# Side-chain swaps in a nanobody against a Burkholderiaceae nucleotidyl transferase domain

The target was a polymerase nucleotidyl transferase domain-containing protein from Burkholderiaceae: MRPSEALARHRVEVLRILDAAGVQSVRVFGSVARGEDTEESDLDLWIDAPPGFTLLDLGRLIADLKELLGVPVDIGTGFRTQRIADDVARDAKPLRVWLASMADGEGNAT

The starting binder was a nanobody: EVKLVESGGGLVQPGGSLRLSCAASGSISRFVILGWYRQTPGKQRDLVADIFSSGSAFYGDSVKGRFTISRDNTKNTVYLQMNSLKPEDTAVYYCYGKNAGGDDYWGQGTQVTVSS

In silico complex, binder last:
């Protein structure tokens, strides 16, 4: 299953996992954001880590999303290199906006 | 085959507490999500709480701060501790599970009634 299909199928559970982690700002980027993902693609997310968010919290979030979605998940934060930050600025879409466009697929295009 | 069985429901006065339990056949760690939903007559089931594999939990707005979901892997049981109960918490409470394949499992439900 492509990461885009897995996200759309599990949109409610994804948002609950993010809320449980205390993450308010999430963007999808990479092949999913461009509509180019394949069954071999990763899900690339960018978050603004909340205050006190640890690497253990990040690991838990990745693990929960990977287990739910059945696809590899990569999550970037403010600790990434400048090149990754530029990619996010170019491609990234807010996850909630992306998910809403998938949920309204029939109505959105018209 | 997986079976979910709830217990611990009953009648309680406002401000009281109840602890719901849900026993699953097989390992609870095989579920990606475990949770509790509730339903009042004529309405759809509403999420009460989810607990994920990491132990992180999500709560519905109306129960946040009053209810706590937890699990005990040694007993294959998930719990809902319900404190400061209100008449609006009156409902049938269902145990819910989702496995890695995306299959949904539902318990039979247990009645919780909060009435003065």

The site was mostly helical, with target residues Arg9 to Ala20 on one side and Arg60 to Leu68 on the other. Initially, the binder's Tyr37, Leu47, Asp50, Phe52 and Phe58 gathered around target Arg16, while its CDR2 serines reached target Asp64 and Glu67. Numbering is sequential along each chain, with no antibody scheme.

All structures and outcomes here are model predictions, and experiments might disagree. Each mutant was built on and compared with the baseline, the best design up to that point. Swaps always refer to the binder.

## Tyr96 to Arg, Lys98 to Arg and Ala100 to Ser

These CDR3 swaps, placed in the starting design, were predicted to shift binding favorably. Tyr96 had grazed target Glu13 and Lys98 had packed against it, whereas both arginines formed salt bridges with it, although Arg96 sat near the like-charged target Arg16. Arg98 also hydrogen-bonded to target His10 and the Arg9 backbone, and Ser100 added a backbone hydrogen bond with His10, where alanine had no steady contact. Charge pairing plausibly helped, but no swap was tested alone. All three entered the baseline.

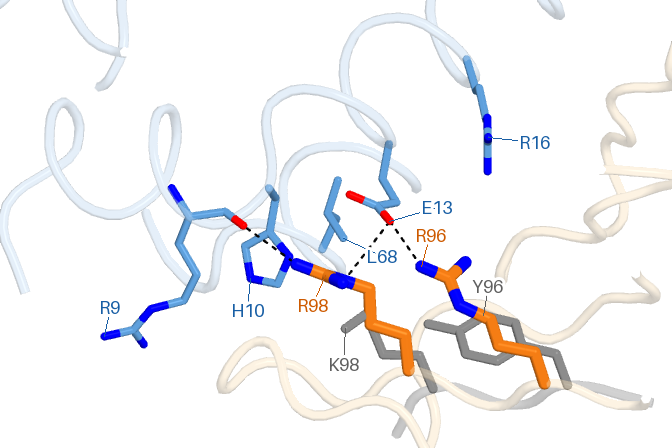
Tyr96 to Arg and Lys98 to Arg near target Arg9, His10, Glu13 and Arg16, with old side chains gray, new ones orange and target residues blue. In every panel, a dashed line is a polar contact in that particular model; the text goes by what most predictions agree on, which may be fewer bonds.

## Ala57 to Ile

In the model, this CDR2 swap made the binder far less sticky. Ala57 had only brushed target Ala20, and the mutant could not be placed reliably. So faint a contact does not explain the loss.

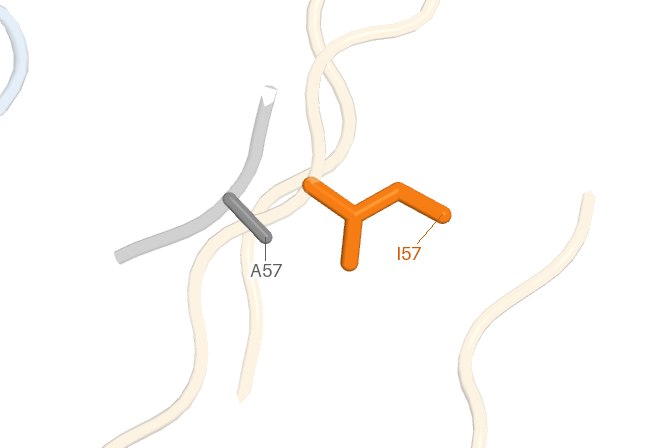
Ala57 to Ile, with no target residue close enough to draw.

## Ser53 to Arg, Ser54 to Val and Arg96 to Ser

In silico, this trio lowered affinity sharply and left the pose uncertain. Both serines had hydrogen-bonded to target Asp64, and Arg96 had paired with target Glu13. Disturbing polar contacts on both sides of the site may have been too much.

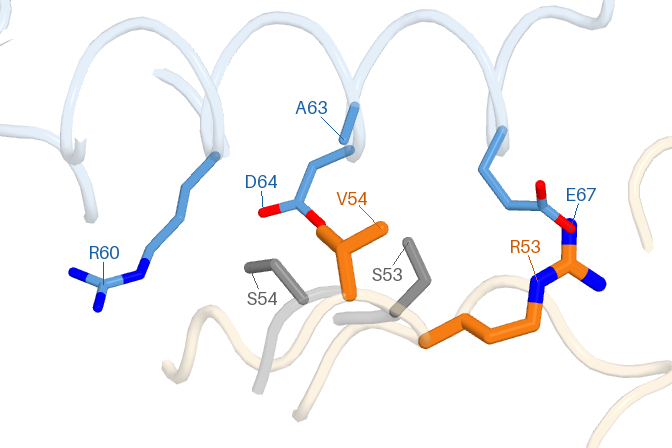
Ser53 to Arg and Ser54 to Val, overlaid on the baseline pose near target Arg60, Asp64 and Glu67.

## Arg96 to Asn and Gly101 to Gln

This mutant was predicted to bind far less tightly. Shorter and uncharged, Asn96 lost the salt bridge to target Glu13, while Gln101 merely skimmed target Arg9, as glycine had. Binder Ser53 also traded its hydrogen bonds with target Asp64 for one with Glu67. The missing charge is the likelier culprit.

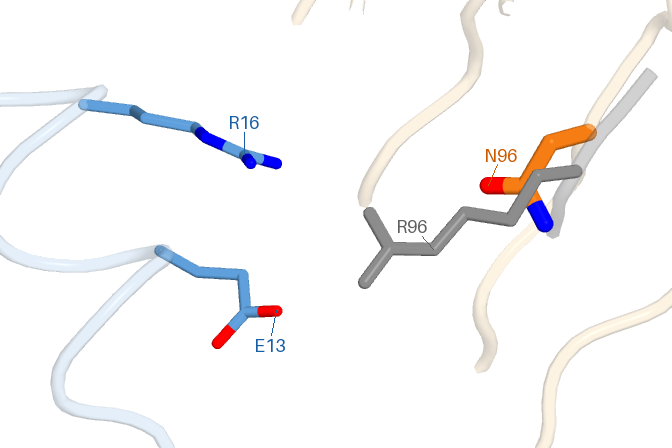
Arg96 to Asn beside target Glu13 and Arg16.

## Asn99 to Trp and Gly101 to Ser

Added to the baseline, these CDR3 swaps left predicted binding about where it was. Trp99 hardly reached target His10, just like asparagine. Ser101 gained a backbone hydrogen bond with target Arg9 to no clear benefit, and neither swap was kept.

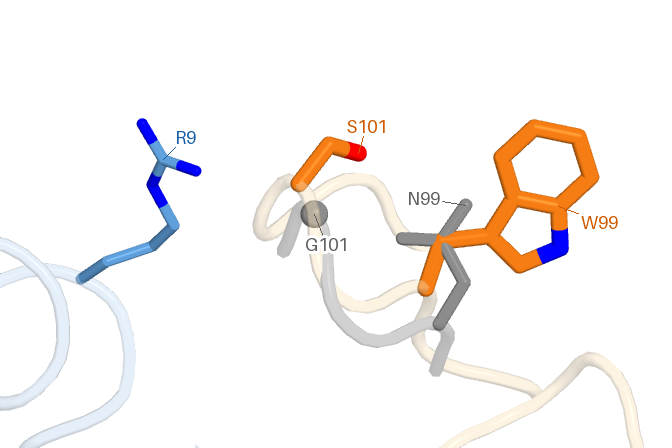
Asn99 to Trp and Gly101 to Ser, shown with target Arg9.

## Phe58 to Lys, Arg98 to Ser and Ser100 to Tyr

These swaps rendered the modelled binder much less sticky, with no trustworthy pose. Serine could hardly replace Arg98's reach across target Arg9, His10 and Glu13. Lys58 also put a positive charge where a ring had lain against target Arg16, and bulky Tyr100 may have disturbed the backbone bond with His10.

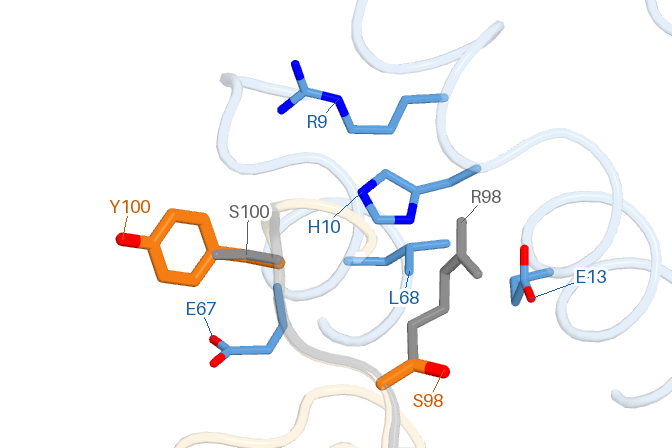
Arg98 to Ser and Ser100 to Tyr, overlaid on the baseline pose near target Arg9, His10 and Glu13.

## Asp50 to Ser, Ser53 to Ala and Gly101 to Tyr

Computed affinity fell steeply with this combination, and no convincing complex emerged. It removed the acid that had paired with target Arg16 and a hydroxyl that had bonded to target Asp64, while adding bulk near target Arg9. Any of these could have contributed.

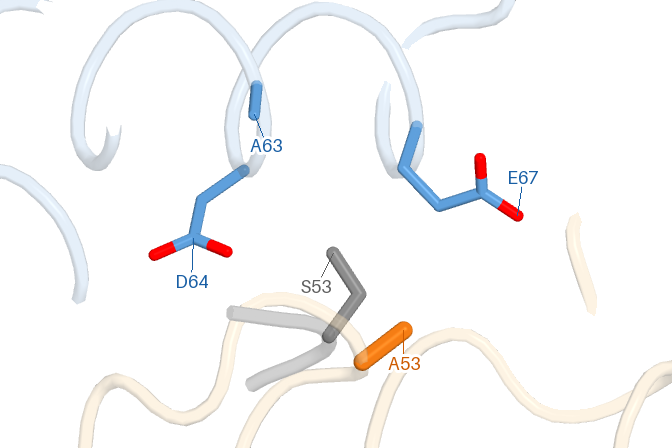
Ser53 to Ala, overlaid on the baseline pose near target Ala63, Asp64 and Glu67.

## Ser53 to Asp and Ser56 to Thr

This CDR2 mutant was expected to bind far more weakly, and its placement was unresolved. Ser53 had sat against target Asp64 and Glu67, so another carboxylate there was probably repelled. Ser56 had been only a marginal neighbor of target Arg60 and Asp64.

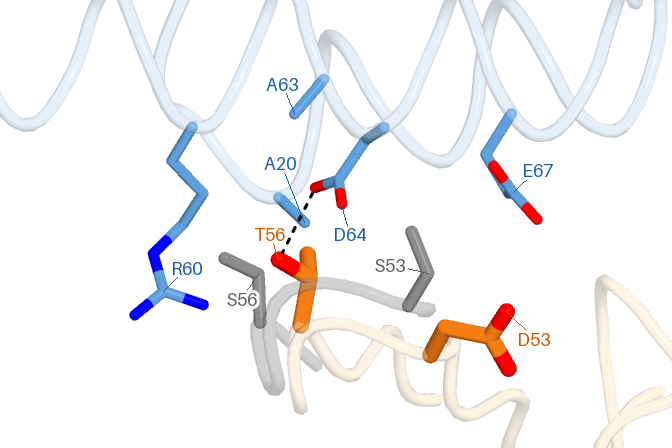
Ser53 to Asp and Ser56 to Thr near target Arg60, Asp64 and Glu67.

## Ile33 to Val

Placed in the baseline, this CDR1 swap shifted predicted binding favorably. Valine still packed against target Glu13 but gave up Leu68. Elsewhere, binder Ser56 gained a hydrogen bond to target Asp64, Arg98 packed against target His10, and Ser100 made a backbone bond with target Arg9. Trimming a methyl group may have let the loops settle closer. Val33 was carried forward.

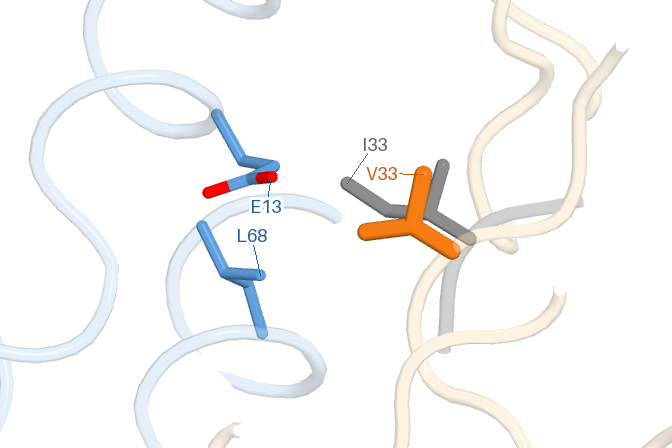
Ile33 to Val beside target Glu13 and Leu68.

## Val32 to Phe

In the model, this CDR1 swap left the binder far less sticky. The ring touched target Glu67 as well as valine's partner, Leu68, but the side chains of binder Ser53 and Ser56 lost their hydrogen bonds to target Asp64. The extra bulk may have nudged CDR2 out of place.

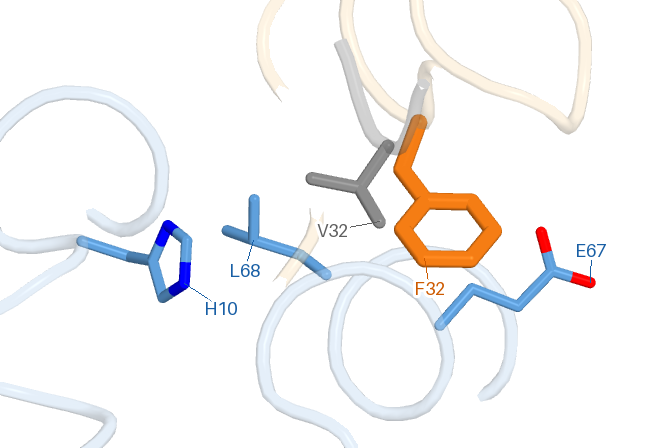
Val32 to Phe near target His10, Glu67 and Leu68.

## Phe58 to Ile

In silico, this CDR2 swap cut affinity heavily. Phenylalanine had lain against target Arg16 and Asp19, whereas isoleucine met Ile17 and Ala20. Binder Phe52 also lost target Arg16, and Val33 lost target Glu13. A flat aromatic face can stack against arginine, which may be why a branched aliphatic chain was a poor substitute.

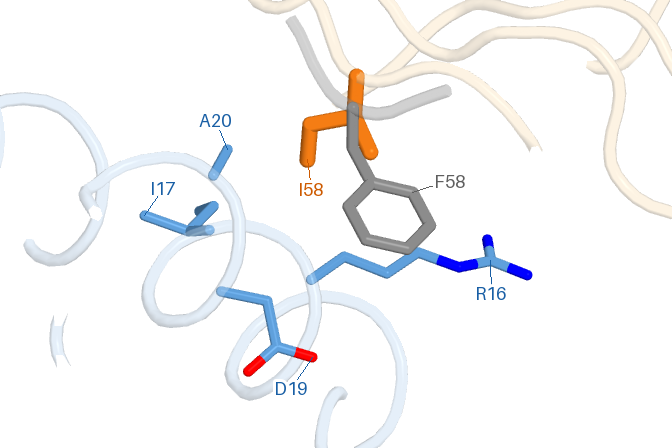
Phe58 to Ile among target Arg16, Ile17, Asp19 and Ala20.

## Val32 to Pro and Ser54 to Thr

This mutant was predicted to bind more tightly. Pro32 reached target Glu67 as well as Leu68, with much less bulk than phenylalanine. Thr54 kept serine's hydrogen bonds to target Asp64 and its contact with Arg60, and now also packed against Asp64. That snugger fit may have outweighed the lost bonds from the Ser53 side chain to target Asp64 and from Ser100 to target Arg9. Both swaps joined the baseline, their separate effects unknown.

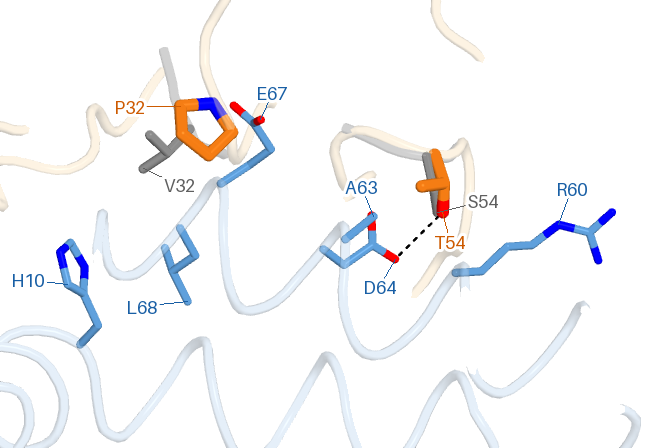
Val32 to Pro and Ser54 to Thr near target Arg60, Asp64, Glu67 and Leu68.

## Ala57 to Ile, Phe58 to Val and Arg98 to Lys

Together, these swaps shifted computed binding very unfavorably. Ile57 made no steady contact, and Val58 retained target Arg16 but lost Asp19. Lys98 kept the salt bridge to target Glu13 but not the hydrogen bond to His10. Ile57 and removal of the ring at 58 had each fared badly alone, so lysine cannot be singled out.

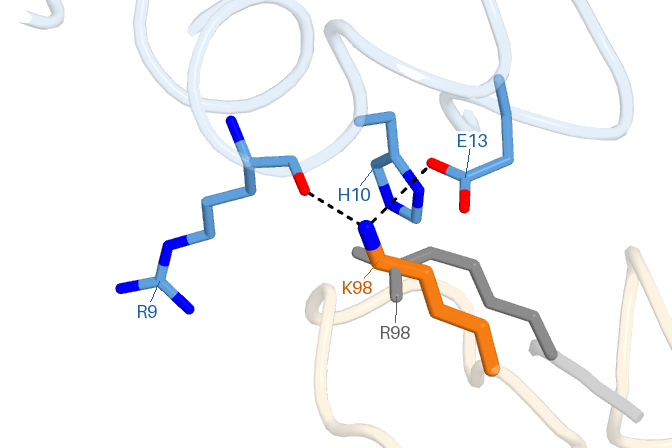
Arg98 to Lys beside target Arg9, His10 and Glu13.

## Val33 to Arg, Gly101 to Arg and Gly102 to Tyr

This trio made the binder much less sticky in the prediction, with no dependable pose. Val33 had packed against target Glu13, Gly101 had made a backbone bond with target Arg9, and Gly102 had skirted Arg9 and His10. Crowding, or repulsion between Arg101 and target Arg9, could account for the drop.

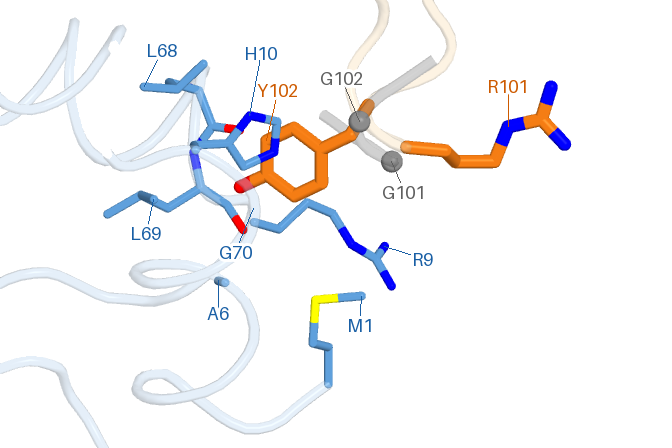
Gly101 to Arg and Gly102 to Tyr, overlaid on the baseline pose near target Arg9, His10 and Leu68.

## Pro32 to Leu, Phe52 to Pro and Gly101 to Glu

Modelled affinity dropped sharply with these swaps, and the docking became uncertain. Phe52 had spanned target Arg16, Ile17 and Asp64, which proline probably could not do. Leu32 added bulk beside target Glu67 and Leu68, and any attraction between Glu101 and target Arg9 did not compensate.

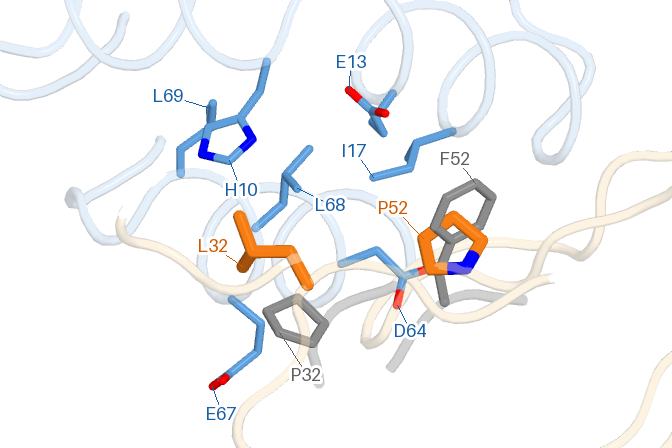
Pro32 to Leu and Phe52 to Pro, overlaid on the baseline pose near target Ile17, Asp64, Glu67 and Leu68.

## Ser53 to His and Thr54 to Asn

This CDR2 mutant was predicted to bind less tightly. His53 reproduced serine's contacts with target Asp64 and Glu67. Asn54 still hydrogen-bonded to Asp64 and added a backbone bond with target Arg60, but lost threonine's packing against both, which may have mattered more.

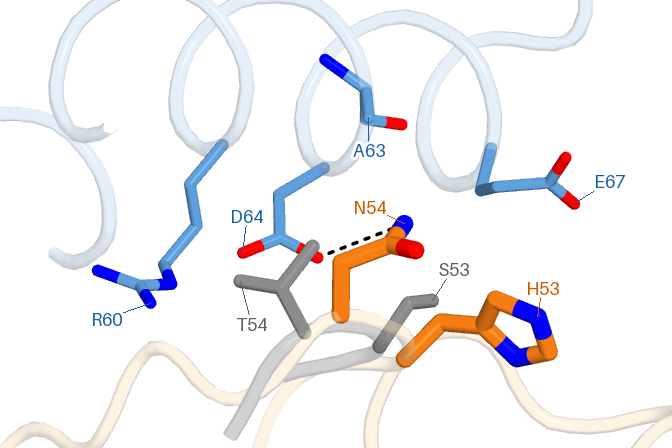
Ser53 to His and Thr54 to Asn near target Arg60, Asp64 and Glu67.

## Ser56 to Asp and Ser100 to Asp

In the baseline, this pair shifted predicted binding strongly for the worse and left no credible pose. Ser56 had hydrogen-bonded to target Asp64, so aspartate probably set like charges against each other. The effect of Asp100, where serine had made a backbone bond with target His10, was unclear.

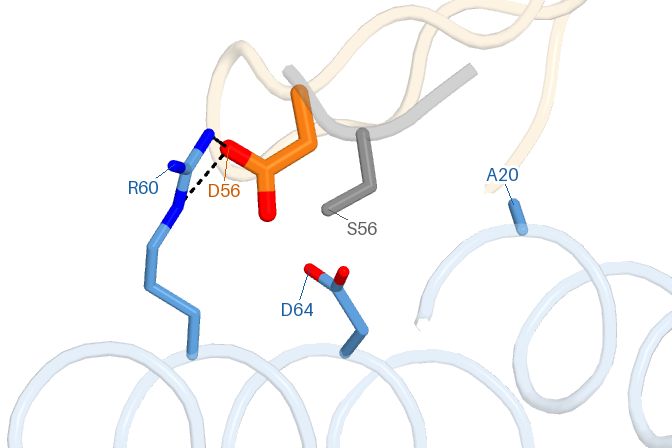
Ser56 to Asp near target Ala20, Arg60 and Asp64.

## Phe58 to Tyr

In the model, this swap made the binder neither noticeably more nor less sticky. Tyrosine packed against target Arg16 and Asp19 as phenylalanine had, suggesting that the ring mattered and the hydroxyl added little. Phe58 stayed.

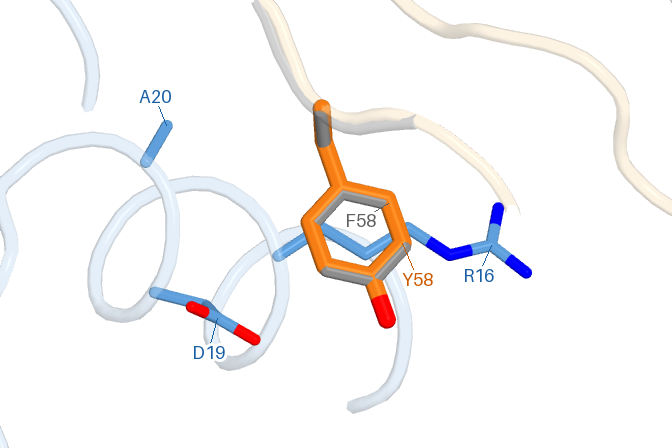
Phe58 to Tyr beside target Arg16, Asp19 and Ala20.

## Asp50 to Trp, Ser53 to Lys and Arg96 to Tyr

In silico, these swaps greatly reduced affinity, and the binder could not be positioned with confidence. They removed the salt bridges from Asp50 to target Arg16 and from Arg96 to target Glu13, a likely cause. Lys53 might have suited the acidic target Asp64 and Glu67, but it did not rescue the mutant.

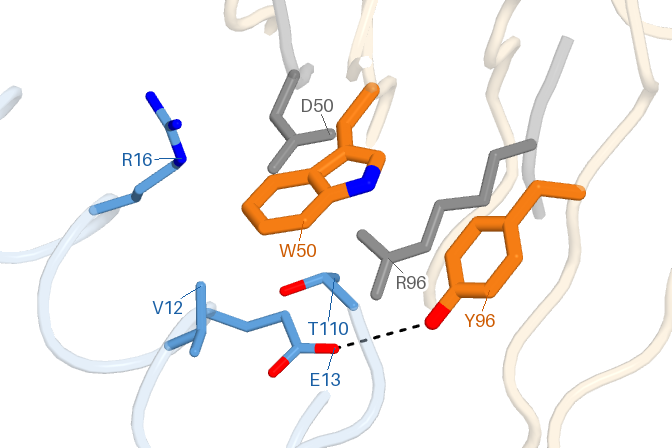
Asp50 to Trp and Arg96 to Tyr, overlaid on the baseline pose near target Glu13 and Arg16.

## What this target wants from a binder

The best design carried Pro32, Val33, Thr54, Arg96, Arg98 and Ser100. It had a confidently modelled interface and was predicted to bind far better than the starting nanobody.

Its sequence was: EVKLVESGGGLVQPGGSLRLSCAASGSISRFPVLGWYRQTPGKQRDLVADIFSTGSAFYGDSVKGRFTISRDNTKNTVYLQMNSLKPEDTAVYYCRGRNSGGDDYWGQGTQVTVSS

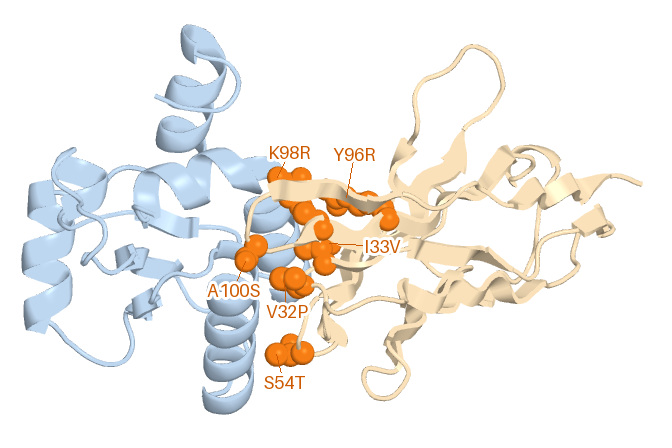
The final complex, with the target pale blue, the binder pale orange and side chains that differ from the start as orange spheres.

Around target Glu13, the predictions favor arginines at binder positions 96 and 98, with a compact valine at 33. Around target Arg16, they favor keeping Asp50 and Phe52, plus an aromatic ring at 58. Tyr37 and Leu47 also touched Arg16 but were never varied.

At target Asp64, the predictions favor small hydroxyl-bearing residues: Ser53, Thr54 and Ser56. Beside target Glu67 and Leu68, they favor a compact residue such as Pro32. Binder positions 100 and 101 met target His10 and Arg9 through backbone bonds, with no sign that larger side chains helped.

The predictions argue against acids near target Asp64, lost salt bridges, phenylalanine at 32, and isoleucine at 57 or 58. Those single isoleucine and phenylalanine swaps are the firmest warnings, since the others came from mutants that changed several positions at once.